Scientist: The target is YigI, a bacterial medium/long-chain acyl-CoA thioesterase. The site is a stretch of its beta strands and adjoining loops, and the design is a 63-residue minibinder.

Target sequence: MDIVSRVQESFDRQTFLKSMGARLDTVEEGKVSIYLEKNENLTQQTGFLHAGVTTSIADSAAGYAALTMLPEGCEVLSIEFKVNLLRPAASDRFLATGRVIKAGKQVSVVEADVVDLDSGKQVLQFQGTMIAVNP

Starting binder sequence: DDEDELIYITIIIDADGEIDTYTRTVEVDKNAPFPLLDVHTYIFIDDDGDTVTVINIVIRILK

Folding the sequences together gives this model.
């Protein structure tokens, strides 16, 4: 199975991401992006997109980026990450892009960014570590 | 305001002596109370027994 189909099949089973209305955007070896439109169910009390939402799509994009570097049959879990919240997620359209910084047999170092597509400005930076779960 | 401040994000990965460095420059809202320096260091032992050190350095440059 090619990496695009592999990621898409896994993404289609993500009920959490599905409930947000998130959609897979691009899939390349070591790089995956996820698109999200703001809706009223995803906002915090002052009307910005909740930081948990931007964090979730960054984590998922980074995890899928790691998955593309791993053998078929592997799954990926996050074991730690850090985010920097750079500015309020005030607009309507967001793109998370995850990238593998260092691919490992079991441990991968990843990063991601979330960009506000209406302003062109980055709202979140993610750096994390993913572990392969294999047979 | 178009005078956002810059931050530099540098990620250094030392995998058993093989060092890779990745740098990003991003803008932050000038009004955000973002720290001047933030360092996160994390060390793994990979499945080959090699030590992998990750250093994430975030530096805010004031204008």
């Amino acid at each position: 199975m090619d990496i695009v189909s592999r990621v898409q099949e896994s993404f289609d089973r993500q009920t959490f991401l599905k409930s947000m209305g998130a959609r897979l955007d691009t899939v390349e070896e070591g790089k995956v992006s996820i698109y999200l439109e703001k809706n009223e169910n995803l906002t915090q009390q002052t009307g910005f997109l909740h930081a948990g939402v931007t964090t979730s799509i960054a984590d998922s994009a980074a995890g899928y980026a790691a998955l593309t570097m791993l053998p078929e049959g592997c799954e990926v879990l996050s074991i730690e990450f850090k985010v920097n919240l750079l500015r309020p997620a005030a607009s309507d359209r967001f793109l998370a892009t995850g990238r593998v910084i260092k691919a490992g047999k079991q441990v991968s170092v990843v990063e991601a960014d979330v960009v506000d597509l209406d302003s062109g400005k980055q709202v979140l930076q993610f750096q994390g570590t993913m572990i392969a779960v294999n047979p | 305001d178009d005078e956002d401040e810059l931050i530099y994000i540098t990620i250094i990965i030392d995998a058993d002596g093989e060092i890779d460095t990745y740098t990003r420059t991003v803008e932050v809202d000038k009004n955000a109370p973002f720290p001047l320096l933030d360092v996160h260091t994390y060390i793994f032992i990979d499945d080959d027994g090699d030590t992998v050190t990750v250093i994430n350095i975030v530096i805010r440059i004031l204008k």

Colleague: All structures and changes in binding here are computed predictions, unconfirmed by measurement. Each variant is compared with the parent sequence, meaning the best design so far.

Scientist: After F44Y in binder strand 3 and V58I in strand 4, does binding go down?

Colleague: No, it is predicted to stay level. Tyr44 keeps phenylalanine's contact with target Val107 but loses target Ile79, while the larger Ile58 reaches target Asn84. Loss and gain may offset each other. The parent sequence stays.

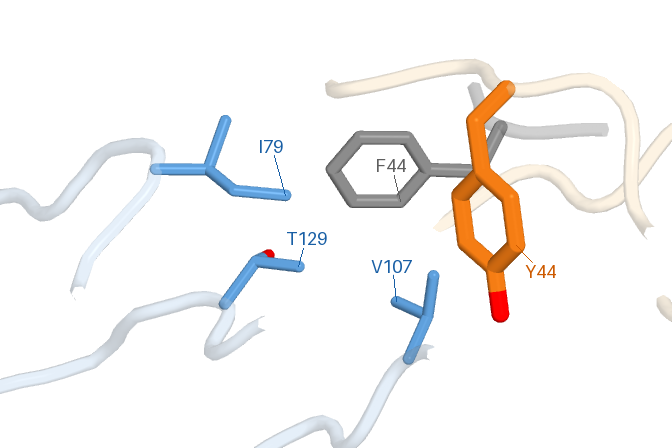
F44Y beside target Ile79, Val107 and Thr129, with the old side chain gray, the new one orange and target residues blue. The close-ups each come from a single predicted structure, whose polar contacts are dashed; the text counts only contacts that most of the models share.

Scientist: Would Y22L, in strand 2, make the binder better?

Colleague: Probably not; predicted binding looks unchanged. Leucine gives up tyrosine's hydrogen bond to the backbone of target Ile101, but still rests against that residue and also meets target Glu111. The bond seems dispensable, though the replacement is not kept.

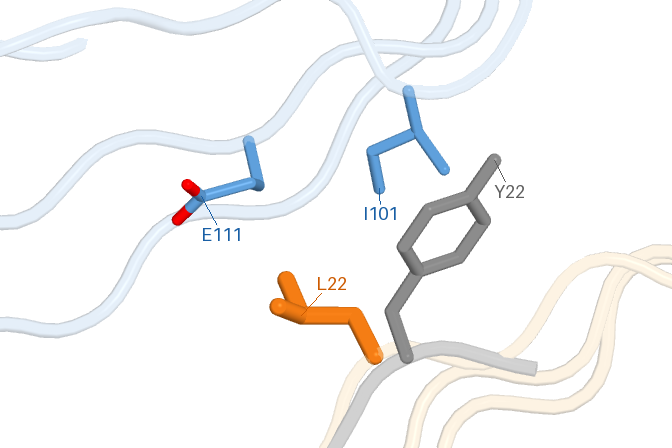
Y22L beside target Ile101 and Glu111.

Scientist: Is the variant with V28A, H40Q, Y42F and N56R worth pursuing?

Colleague: Yes, it is predicted to bind far better, and it becomes the parent sequence. In strand 4, Asn56 hardly reaches the target. The long, positive Arg56 forms a salt bridge with target Glu80, lies against Gln127 and Gly128, and hydrogen-bonds to Thr129 and the Gly128 backbone.

In binder strand 3, Gln40 loses histidine's hydrogen bond to target Glu80, and Phe42 loses contact with target Thr129. In strand 2, Ala28 only grazes target Leu86. Arginine is a plausible source of the gain, but the binder also shifts position, and no replacement is tested alone.

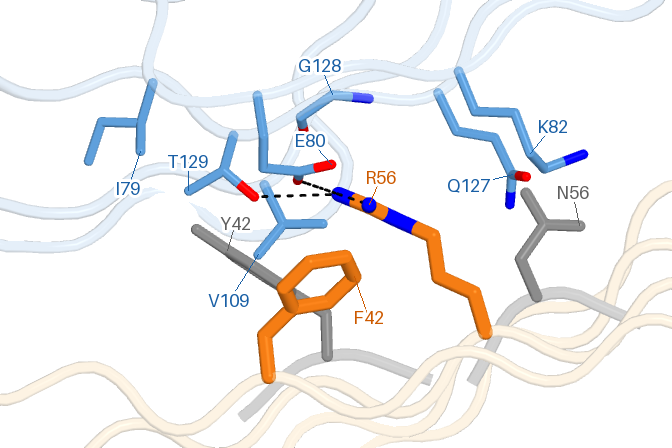
N56R and Y42F with target residues including Glu80, Gln127, Gly128 and Thr129.

Scientist: Should I expect E3R, I12M, A28Q and R56S to boost binding?

Colleague: No, expect a large decline. Ser56 hydrogen-bonds to target Gln127 but loses the Glu80 salt bridge. In strand 1, Arg3 puts positive charge beside target Arg87 and Lys121, which Glu3 pairs with. Binder Met12 and Gln28 leave their positions' contacts unchanged. Poorer charge matching at both sites probably contributes, and the parent sequence stays.

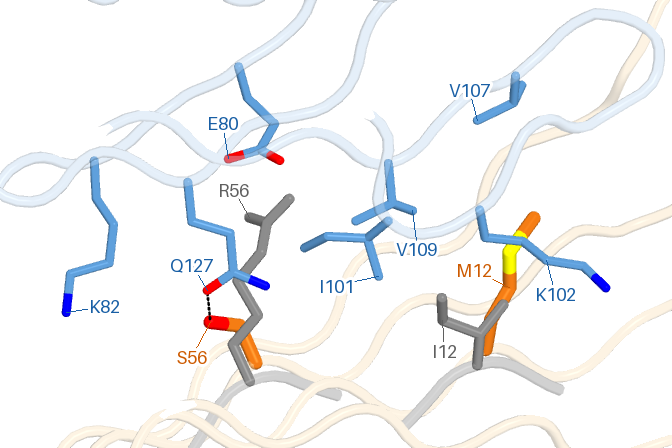
R56S and I12M with target residues including Glu80, Lys102, Val109 and Gln127.

Scientist: After A28S alone, does binding drop?

Colleague: No, modelled binding holds level. Serine, like alanine, only brushes target Leu86 and Arg87, so its hydroxyl appears to add nothing. Alanine stays.

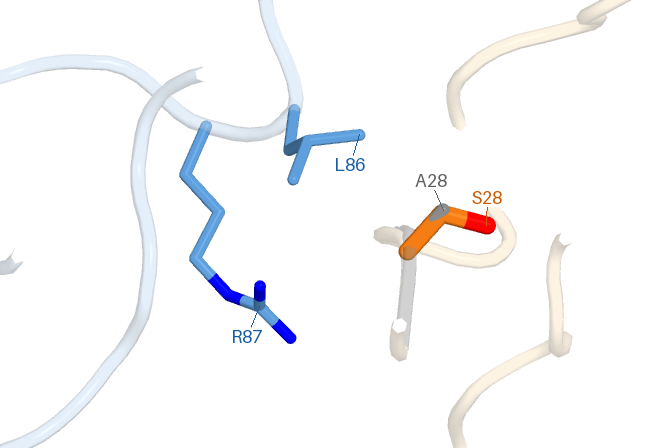
A28S near target Leu86 and Arg87.

Scientist: Would D38E with V58N improve the binder?

Colleague: Probably not; the prediction is about the same. In strand 3, Glu38 preserves aspartate's salt bridge with target Lys82. Asn58 hydrogen-bonds to target Asn84 and Gln127, which valine scarcely reaches. New polar bonds may only repay the cost of displacing water. Neither replacement is kept.

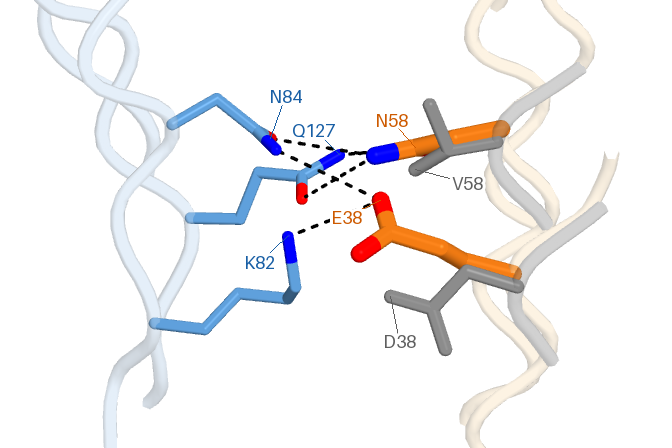
V58N and D38E beside target Lys82, Asn84 and Gln127.

Scientist: Is V52L, in strand 4, worth pursuing?

Colleague: Yes, it is predicted to bind better, and it joins the parent sequence. Val52 has no steady target contact, whereas the longer leucine reaches target Val107, probably burying more nonpolar surface. Elsewhere, binder Asp29 gains a backbone hydrogen bond with target Leu86, and binder Asp46 a salt bridge with target Lys105.

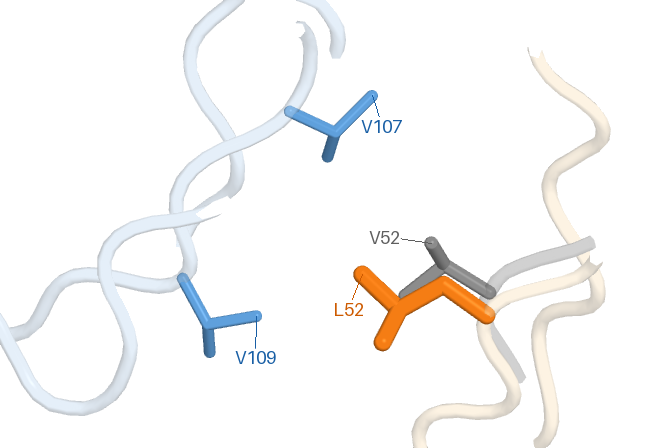
V52L beside target Val107 and Val109.

Scientist: Should I expect a boost from F44V?

Colleague: No, expect a decline. Phe44 spans target Ile79, Val107 and Thr129, while valine reaches only Ile79. Binder Val54 also loses contact with target Val109. Valine is still hydrophobic, so this patch seems to need size as well. Phenylalanine stays.

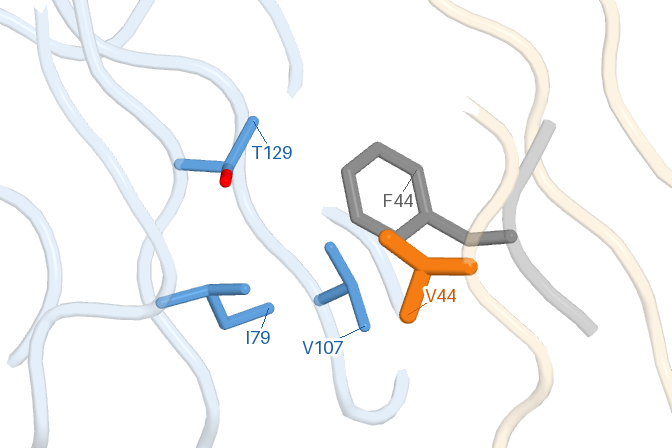
F44V beside target Ile79, Val107 and Thr129.

Scientist: After A28E, F34I, F42W and D48E, does binding go down?

Colleague: Yes, predicted binding falls sharply, so none is kept. The binder's loop residue Phe34 rests on target Asn84 and Leu86, whereas Ile34 here only skims Leu85. Glu28 now meets target Leu86, but binder Val26 and Asp29 lose their contacts with it. Trp42 still touches target Glu80, and Glu48 still pairs with target Lys105. The disturbance around Leu86 may be costly, but no single replacement can be blamed.

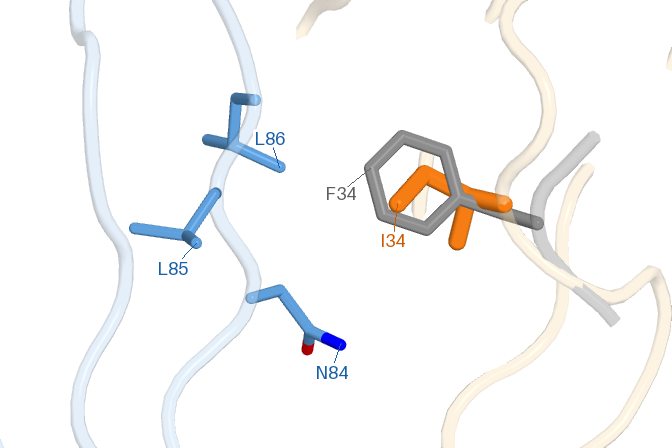
F34I near target Asn84, Leu85 and Leu86.

Scientist: Would D14R, R24E, V26I and V58L make a better binder?

Colleague: Probably not; it looks far worse in the prediction and is set aside. The binder cannot be placed reliably, so there are no new contacts to interpret. In the parent sequence, Arg24 pairs with target Glu111 and Asp14 lies near target Lys102. Reversing both charges could create repulsion, but that is only an inference.

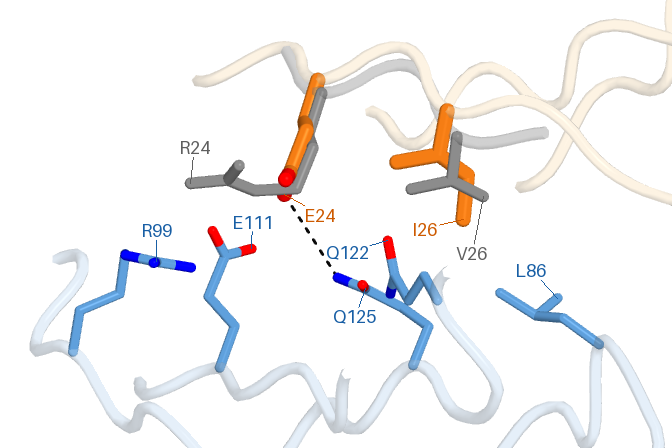
R24E and V26I with target Leu86, Arg99, Glu111, Gln122 and Gln125.

Scientist: Is the L6Y variant, in strand 1, worth pursuing?

Colleague: No, it is predicted to bind worse. Tyrosine settles against target Leu86, which leucine hardly touches, and binder Phe34 gains contact with target Leu85. These added contacts do not explain the decline. Leucine stays.

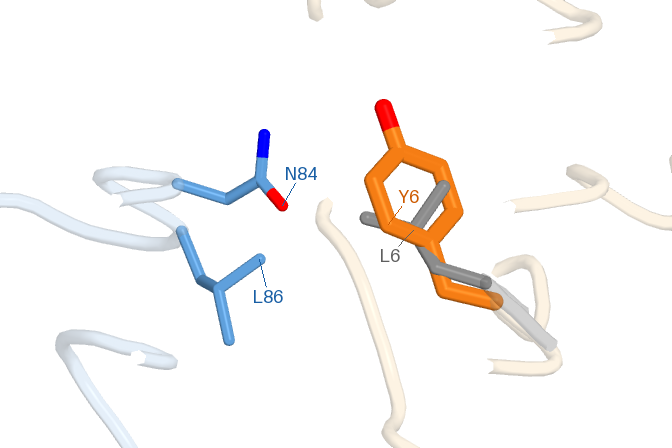
L6Y beside target Asn84 and Leu86.

Scientist: Should I expect F44N with D48E to strengthen binding?

Colleague: No, expect a steep decline. Small, polar Asn44 keeps target Val107 but loses Ile79 and Thr129. In the binder's loop, Glu48 loses aspartate's salt bridge with target Lys105. The result fits the need for bulk suggested by F44V, although either replacement may contribute. Neither is kept.

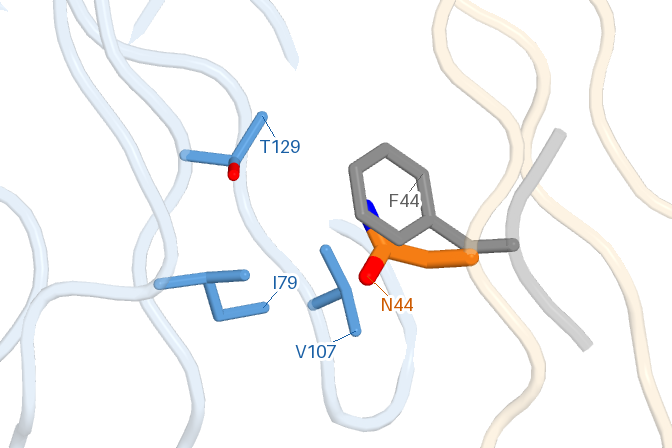
F44N beside target Ile79, Val107 and Thr129.

Scientist: After V26L and D47T, does binding weaken?

Colleague: Yes, it is predicted to go down, and the parent sequence stays. In strand 2, Leu26 keeps target Gln122 but trades nonpolar Leu86 for polar Gln125. The binder's loop residue Thr47 preserves aspartate's hydrogen bonds to target Gln106, though it removes a negative charge near target Lys105. The two effects cannot be separated.

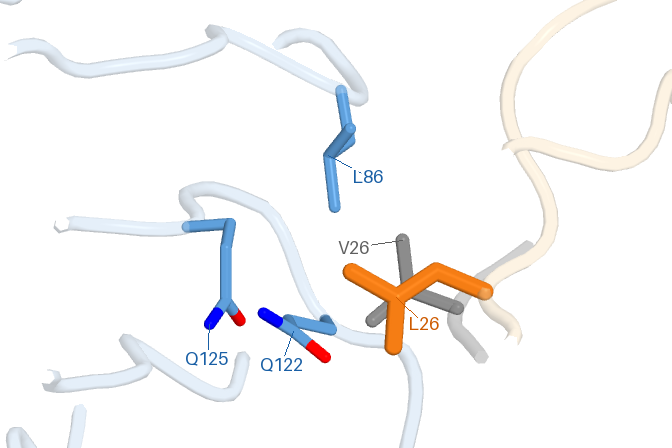
V26L beside target Leu86, Gln122 and Gln125.

Scientist: Would Y8L, in strand 1, make the binder better?

Colleague: Probably not; computed binding looks unchanged. Leucine loses tyrosine's hydrogen bond to target Asn84 but still lies against target Gln125 and Gln127, which suggests that packing is enough here. Tyrosine stays.

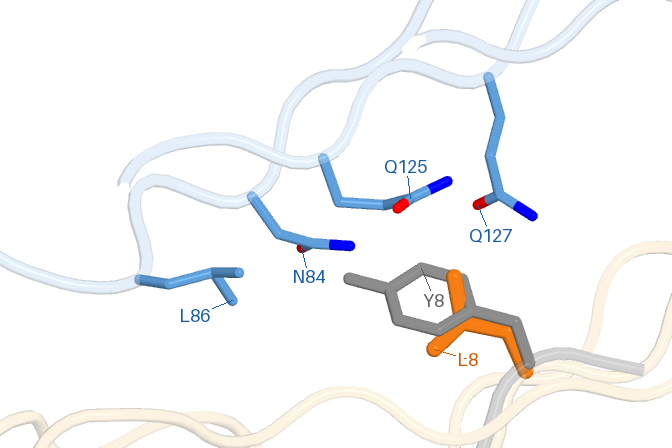
Y8L with target Asn84, Leu86, Gln125 and Gln127.

Scientist: Is E3I with L52K worth pursuing?

Colleague: No, its predicted binding is worse, so both are dropped. Uncharged Ile3 loses the salt bridges to target Arg87 and Lys121. Lys52 still touches target Val107, but brings a charge to a nonpolar contact. Either mismatch could account for the decline.

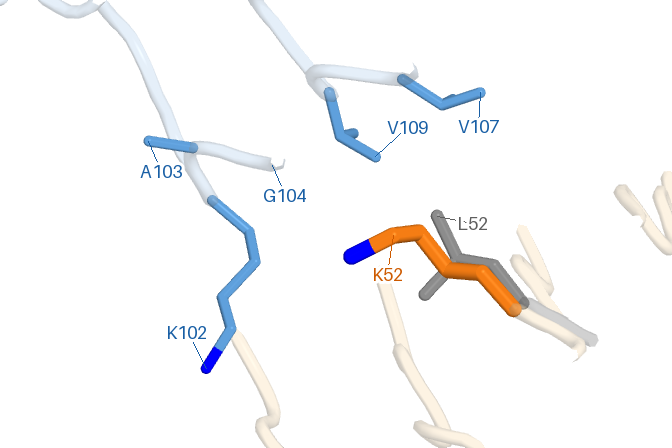
L52K with target residues including Lys102, Val107 and Val109.

Scientist: Should I expect E3D with F34I to boost binding?

Colleague: Yes, a boost is predicted, and both join the parent sequence. Asp3 keeps the salt bridges to target Arg87 and Lys121, and Ile34 here keeps phenylalanine's contacts with target Asn84 and Leu86. Binder Ala28 and Asp29 gain packing against target Leu86 and Arg87, respectively. The smaller side chains may let this region sit closer, though neither earns the credit alone. F34I also appears in a far worse variant, so the accompanying replacements evidently matter.

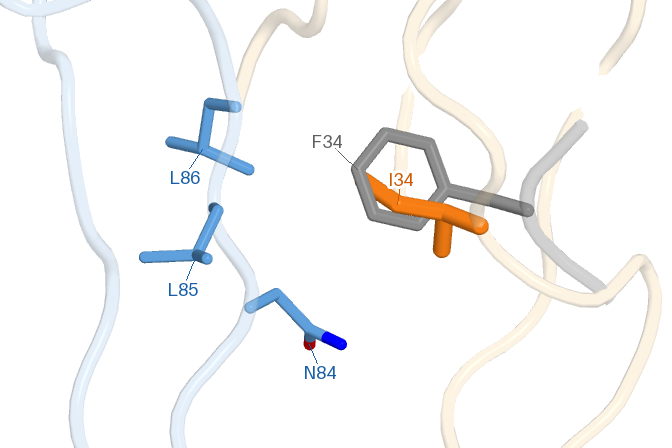
F34I beside target Asn84, Leu85 and Leu86.

Scientist: Which design is best overall?

Colleague: That variant, which carries E3D, V28A, F34I, H40Q, Y42F, V52L and N56R. It is predicted to bind far better than the start, and its interface is modelled with confidence.

Final binder sequence: DDDDELIYITIIIDADGEIDTYTRTVEADKNAPIPLLDVQTFIFIDDDGDTLTVIRIVIRILK

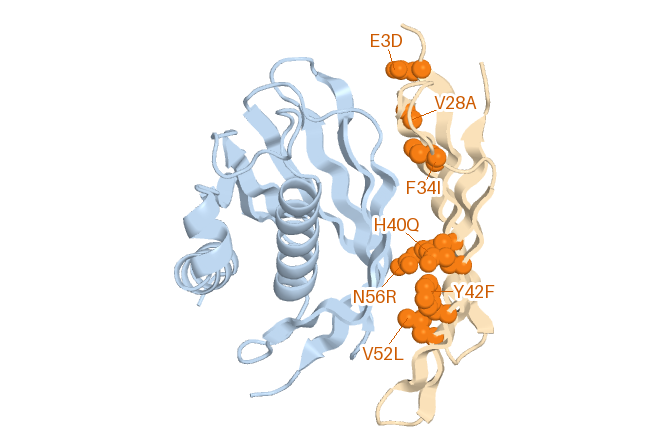
The final complex, with the target pale blue, the binder pale orange and side chains that differ from the start as orange spheres.

Scientist: What does this target want from a binder?

Colleague: The predictions favor nonpolar packing combined with matched charges. Binder Phe44, Leu52 and Val54 cover target Ile79, Val107 and Val109. Single replacements give the clearest evidence here, favoring phenylalanine over valine at 44 and leucine over valine at 52. Binder Val26, Ala28 and Ile34 form another nonpolar group around target Leu86, supported by backbone hydrogen bonds to that loop.

For charge, the predictions favor arginine at binder positions 56 and 24, facing target Glu80 and Glu111. They favor acidic side chains at binder position 3 for target Arg87 and Lys121, at 38 for target Lys82, and at 48 for target Lys105. This evidence comes from combined replacements, so it is less certain.

They argue against reversing those charges, shrinking position 44, putting lysine at 52 alongside an uncharged position 3, or placing tyrosine at 6. Hydrogen bonds gained or lost at binder positions 8, 22 and 58 accompany little change in predicted binding, so an extra contact is not reason enough to keep a replacement.